Q: An aspartate on one of the target's helices faces the binder's CDR2 loop. The target is a virion protein from an unclassified Caudoviricetes phage, and the binder is a nanobody, numbered sequentially along its chain.

Target: MSTRLFTVPVVMGDLNRVAERIVRQIVVNSVATLREVTPRDTSWARANWVPNIGAPRTDPLGNYPGRGGHAGPQLQEQDTLATRVLLQYRLNMGAVYISNNVPYIGRLNEGSSGQAPAGFVQSAIARVIQDTIRQFGGRDISRG

Starting nanobody: EVQLVESGGGLVQAGGSLRLSCVASGITIKRNLLAWYRQPPGNERDWVATIYSESTYYADSVKGRFTVSRDNAKNTLYLQMNSLEPEDTATYYCWDFIEEIWGQGTLVTVSS

Predicted structure:
């Protein structure tokens, strides 16, 4: 036997670890980029980009803090929830969804704030995908 | 290539302070999920602290004494250790959860 064949479980394991690292990096980059570009009045909208495994969330984190208020606790909760996804995620758990359930998020993405142009969500995701592909595309991925 | 390099370890008296550094190259650590672990002599590697985005998390044994932070301009993760105890003696490692890579470690020895 002159061929060097890996067993299917070994080959699948290596590919799964690489894919998992890429997904985790997309999650990190997406949440960070979306948080950065989302209008920052009370920070409630930007605190609500939340990843979840298997299904999108359906409710916002906390309540609108009111004019002059700040969503500090929700920014911390966002980080805690994202950390759980990053630690728990494996390919067999399904897709990771990033959702924002603030009632006015659609209007923000239509350009209702001077802080962000229409379509800023789509622009952020395009940038994230491009940057993440560049980040992994020349490196020795067999390290995993 | 991706590397994490720890430094700042050494011998310090109990009650003293020390700041560890972990310099990253080949990646940017901005907002990444990073951690400090430590391995006491003859023991398993224990979690010490985690930083993600703008949030930090600590093991109960170090809470209030240790502070993890990040300097994005220097691409460096820090661990400020105050009120050191002999039980803090260990090799300290930084870990990147995304790249799944360890640093080489830096030894901290706390004398009584």
């Amino acid at each position: 036997m002159s061929t060097r064949l890996f067993t299917v479980p070994v080959v699948m394991g290596d590919l799964n670890r690489v894919a998992e690292r890429i997904v985790r990096q997309i999650v990190v980059n997406s949440v960070a980029t979306l948080r950065e570009v989302t209008p920052r009045d009370t920070s409630w909208a930007r605190a609500n980009w939340v990843p979840n495994i298997g299904a999108p969330r359906t409710d916002p984190l906390g309540n609108y803090p009111g004019r002059g208020g700040h969503a500090g606790p929700q920014l911390q909760e966002q980080d805690t929830l994202a950390t759980r996804v990053l630690l728990q995620y494996r390919l067999n758990m399904g897709a990771v969804y990033i959702s924002n359930n603030v009632p006015y998020i659609g209007r923000l993405n239509e350009g209702s704030s001077g802080q962000a142009p229409a379509g800023f969500v789509q622009s952020a995701i395009a940038r994230v995908i491009q940057d993440t592909i560049r980040q992994f595309g020349g490196r020795d991925i067999s390290r995993g | 290539e991706v590397q994490l390099v720890e430094s700042g370890g050494g011998l310090v008296q109990a009650g003293g302070s020390l700041r560890l550094s972990c310099v990253a190259s080949g990646i940017t650590i901005k907002r990444n999920l990073l951690a400090w672990y430590r391995q006491p002599p003859g023991n398993e590697r224990d979690w010490v602290a985690t930083i993600y985005s703008e949030s930090t998390y600590y093991a109960d044994s170090v809470k209030g004494r240790f502070t993890v932070s990040r300097d994005n301009a220097k691409n460096t993760l820090y661990l400020q250790m105050n009120s050191l105890e002999p039980e803090d003696t260990a090799t300290y490692y930084c870990w990147d959860f995304i790249e799944e890579i360890w640093g080489q470690g830096t030894l901290v020895t706390v004398s009584s």

How does the binder meet that aspartate, D79?

A: Its Y52, S53, E54 and S55 gather around it, while L33, F97 and I98 rest against the target's L86 or L87. All structures and outcomes here are computed, so real binding may differ.

Q: What does N to L at position 32, in the binder's CDR1, do?

A: The mutant is predicted to bind far worse. N32 only grazes the target's Q25 and V28, yet with leucine the model finds no reliable docking. The position may need a polar side chain.

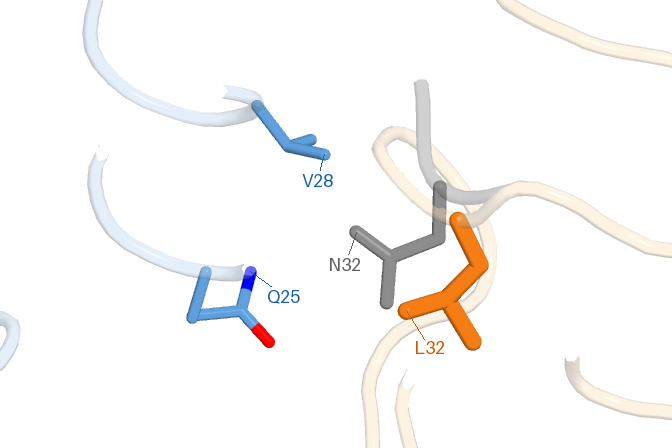
N to L at position 32 beside Q25 and V28, with the old side chain gray, the new orange and target residues blue. The close-ups each come from a single predicted structure, whose polar contacts are dashed; the text counts only contacts that most of the models share.

Q: And F to P at position 97, in CDR3?

A: Predicted affinity decreases. Proline still touches the target's L87, but the binder's E100 now lies near the target's like-charged E20. Proline's rigid backbone may reshape the loop.

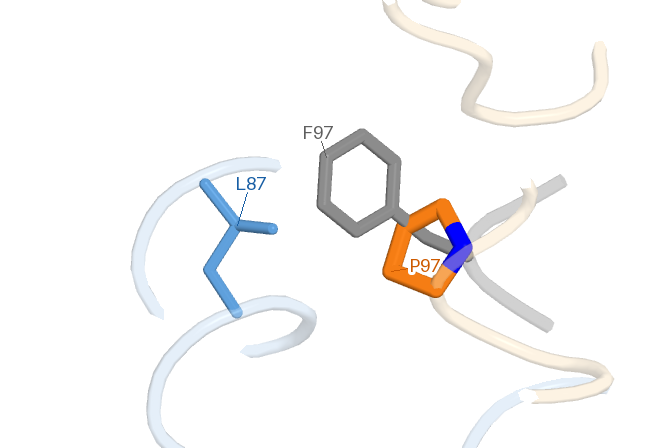
F to P at position 97, with the target's L87.

Q: Y to F at position 52, in CDR2?

A: It comes out behind in the prediction. The ring still lies against the target's D79, A82 and L86, and adds V28, so the contacts don't explain why losing the hydroxyl hurts.

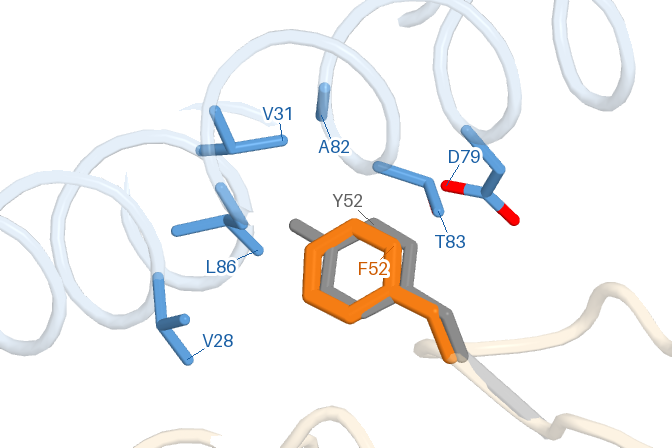
Y to F at position 52, with the target's V28, D79, A82 and L86.

Q: What about F to H at position 97?

A: This mutant is predicted to bind better and becomes the parent. Histidine keeps the contact with the target's L87 and hydrogen-bonds to the backbone of L86, so a ring with polar atoms seems to suit this spot. Elsewhere, the binder's E99 gains a backbone hydrogen bond with R143, while S53 loses its bond to R35.

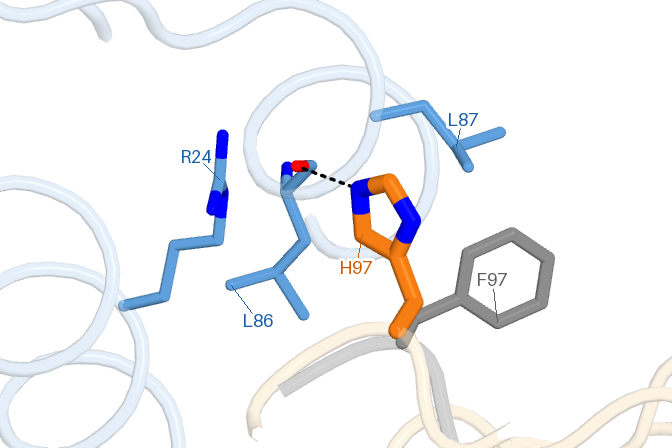
F to H at position 97, with the target's R24, L86 and L87.

Q: Suppose CDR2 takes E to Y at position 54, S to H at 55 and Y to R at 57?

A: Predicted affinity decreases sharply. Backbone bonds with the target's D79 survive, but E54's salt bridge to R35, S55's side-chain bond to D79 and Y57's bonds to T80 all disappear. No single swap can be blamed.

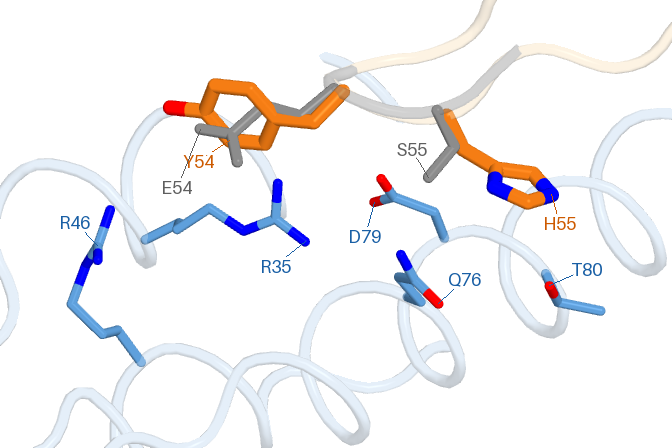
S to H at position 55 and E to Y at 54, with the target's R35, D79 and T80.

Q: L to I at position 33, with Y to R at both 52 and 57?

A: That falls far behind in the prediction, with no dependable placement. In the parent, L33 and Y52 cover the target's nonpolar L86, and Y57 bonds to T80. Arginine may be a poor substitute for those rings, though the swaps aren't separated.

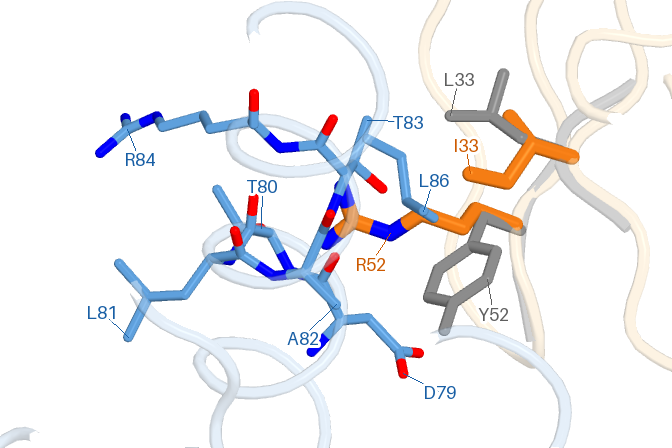
Y to R at position 52 and L to I at 33, overlaid on the parent's pose near D79, T83 and L86.

Q: R to D at position 31, N to D at 32 and E to Y at 99?

A: The mutant is predicted to bind much more weakly, and its position is uncertain. In the parent, R31 touches the target's A32, N32 hydrogen-bonds to Q25, and E99 pairs with R139. Added negative charge near the target's E36 could contribute.

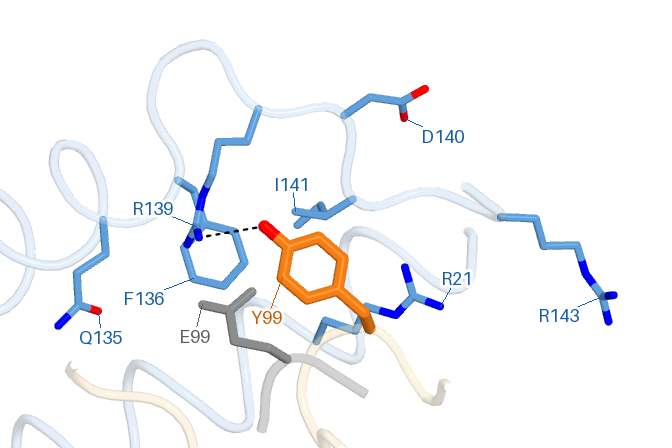
E to Y at position 99, with the target's R21, F136, R139 and R143.

Q: How does S to N at position 55 fare?

A: It is predicted to bind far worse, and no convincing complex forms. Serine holds the target's D79 through both backbone and side chain. In this parent, the longer amide may not fit that arrangement.

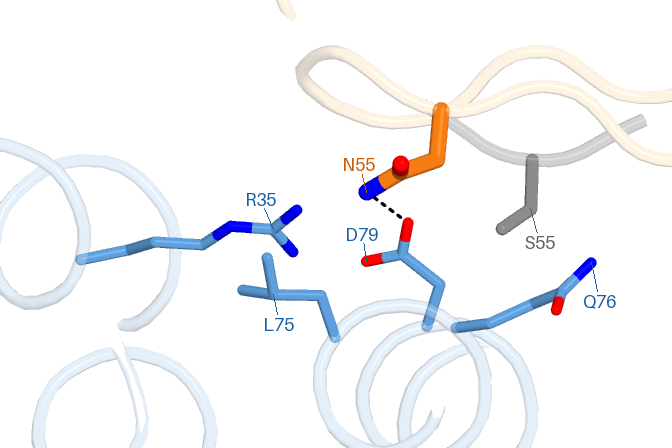
S to N at position 55, with the target's R35, Q76 and D79.

Q: And E to L at position 99?

A: Predicted affinity increases, making this the new parent. The binder gives up its salt bridge to R139 and its bond with R143, but leucine lies against the target's F136 and forms a backbone hydrogen bond with R21. The binder's S53 also regains R35. Covering an aromatic ring appears to be worth more here than pairing charges.

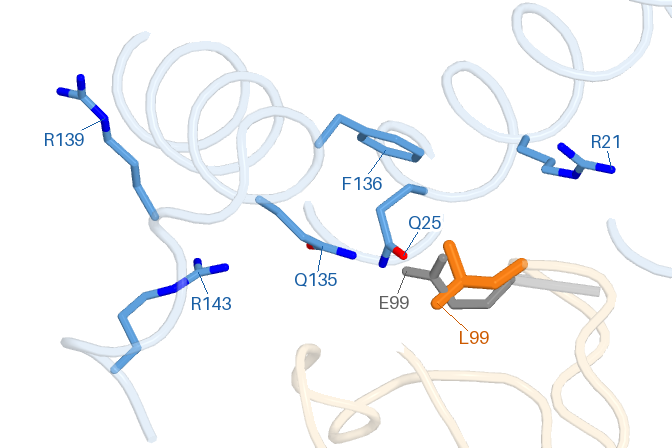
E to L at position 99, with the target's R21, F136 and R139.

Q: T to N at position 28, in CDR1?

A: Predicted affinity is essentially unchanged, and the parent stays. Neither side chain holds a lasting contact with the target, although the binder's R31 picks up a hydrogen bond to T33.

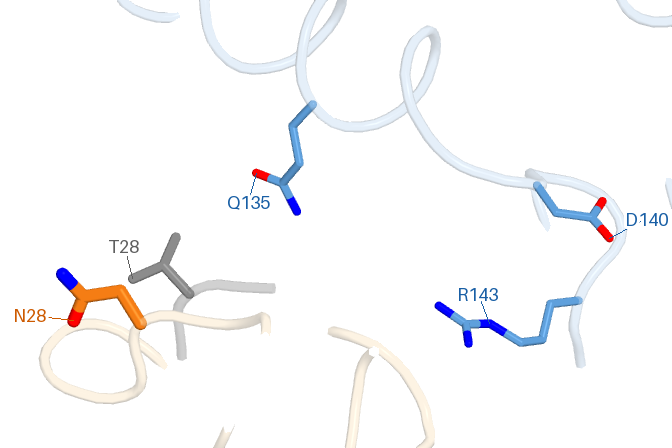
T to N at position 28, with the target's Q135, D140 and R143.

Q: S to T at position 55, I to F at 98 and L to P at 99?

A: The prediction puts it far behind, without a trustworthy pose. The parent's I98 nestles among the target's R24, Q25, V28 and L86, where a ring may be too bulky. Proline could disturb the backbone bond with R21, and threonine could crowd D79, but these remain guesses.

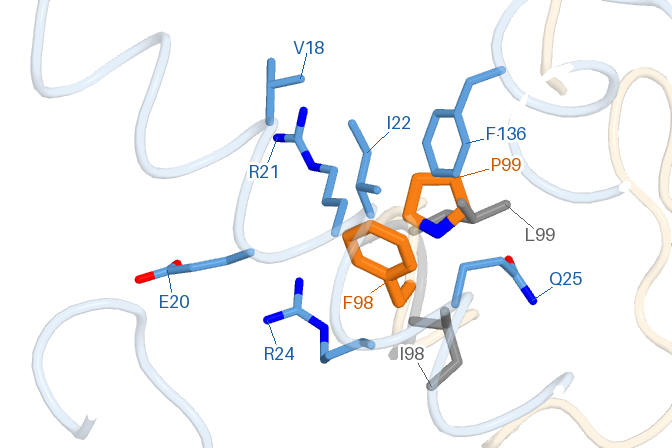
I to F at position 98 and L to P at 99, overlaid on the parent's pose near R21, R24 and F136.

Q: T to N at position 28, R to N at 31 and L to N at 99?

A: This one is predicted to bind more weakly. The binder's N31 still touches A32 but lacks arginine's salt bridge to the target's E36. N99 keeps the bond with R21 and trades F136 for a hydrogen bond to R139. Since the swap at 28 is neutral alone, the others are likelier causes.

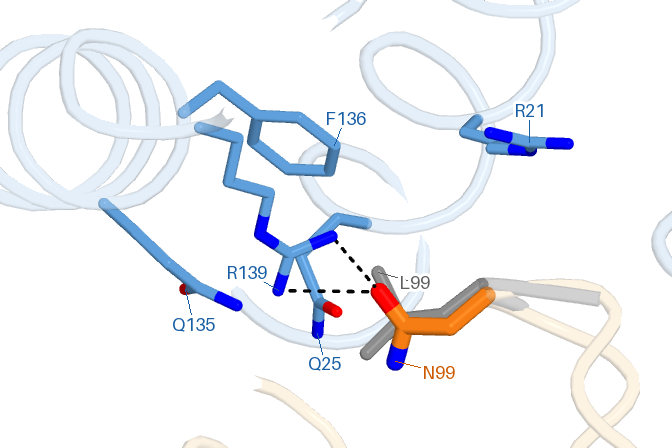
L to N at position 99, with the target's R21, F136 and R139.

Q: S to A at position 53, S to K at 55 and Y to V at 57?

A: Predicted affinity decreases greatly, and the model cannot place the binder with confidence. Together the swaps remove the hydroxyls that bond to the target's R35, D79 and T80, which plausibly unmoors CDR2.

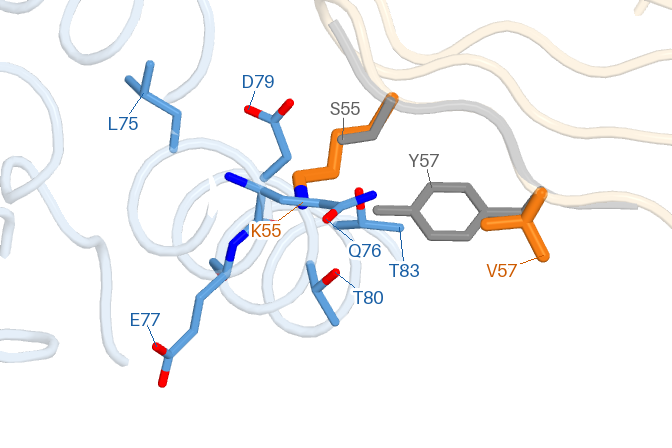
S to K at position 55 and Y to V at 57, overlaid on the parent's pose near D79 and T80.

Q: T to S at position 28, N to T at 32 and S to N at 55?

A: It is predicted to bind much worse. Position 28 stays out of contact, while T32 loses the bond to the target's Q25 and merely brushes V28. N55 touches D79 but bonds to Q76 and T80 instead. The binder's S53 also loses R35, and H97 and E100 lose contacts with R24.

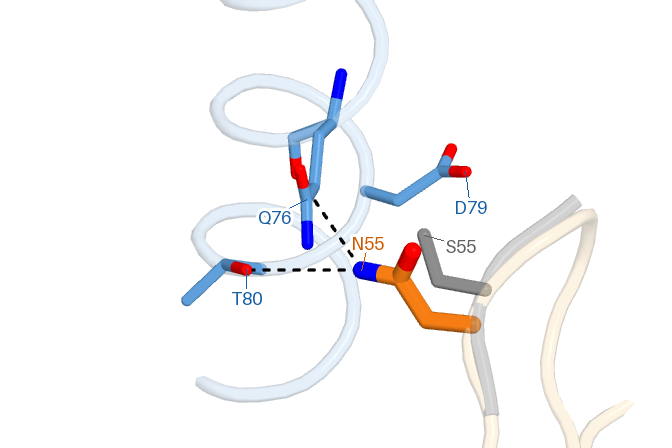
S to N at position 55, with the target's Q76, D79 and T80.

Q: N to Q at position 32, E to I at 54 and L to I at 99?

A: The mutant comes out ahead in the prediction and takes over as parent. Q32 preserves the bond to the target's Q25, and I99 preserves the contacts with R21 and F136. E54 has no salt bridge in the outgoing parent, and I54 keeps its backbone bond with D79 while reaching L75. That nonpolar contact may help, but no swap is tested alone.

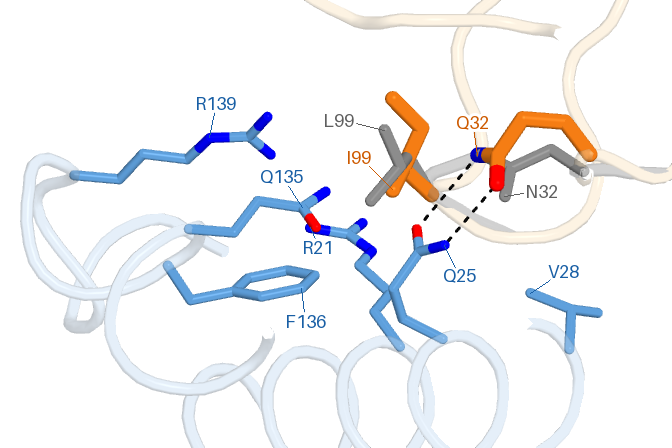
L to I at position 99 and N to Q at 32, with the target's R21, Q25 and F136.

Q: What does S to N at position 55 do in this parent?

A: Predicted affinity stays about level, so serine remains. N55 again trades the bonds with the target's D79 for Q76 and T80, and the binder's Y57 loses a bond to T80. New contacts from R31 to N29, S53 to D79 and I54 to Q76 may compensate. The swap's cost seems to depend on the surrounding residues.

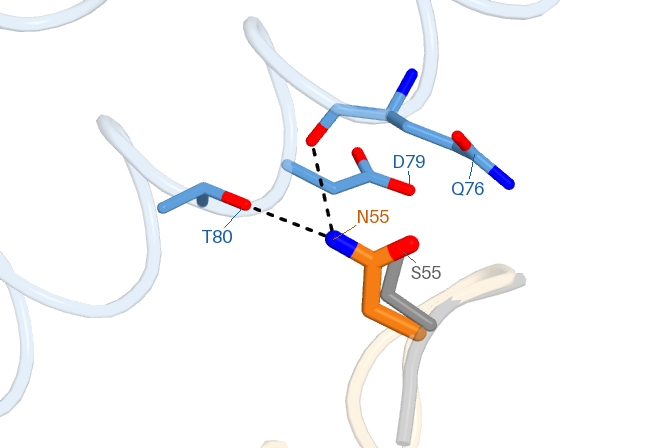
S to N at position 55, with the target's Q76, D79 and T80.

Q: Which design is best overall?

A: The one carrying Q32, I54, H97 and I99, which is predicted to bind far more tightly than the start, with a confidently modelled interface.

Its sequence: EVQLVESGGGLVQAGGSLRLSCVASGITIKRQLLAWYRQPPGNERDWVATIYSISTYYADSVKGRFTVSRDNAKNTLYLQMNSLEPEDTATYYCWDHIIEIWGQGTLVTVSS

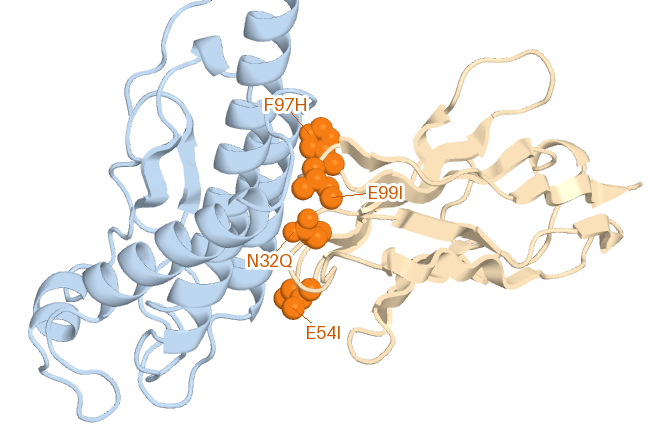
The final complex, with the target pale blue, the binder pale orange and side chains that differ from the start as orange spheres.

Q: What does this target want from a binder?

A: The predictions favor a CDR2 that holds the target's D79, R35 and T80 through the hydroxyls of S53, S55 and Y57, with tyrosine at 52. Around the target's L86 and L87, the best design keeps L33 and I98 and benefits from histidine at 97. Position 99 does best with leucine or isoleucine against F136, and 54 accepts isoleucine beside L75. At the polar edges, the favored binder has an amide at 32 for Q25, R31 for E36, and E100 for R21 and R24.

The predictions argue against leucine at 32, phenylalanine at 52, proline at 97 and replacing several CDR2 hydroxyls at once. Asparagine at 55 is neutral at best.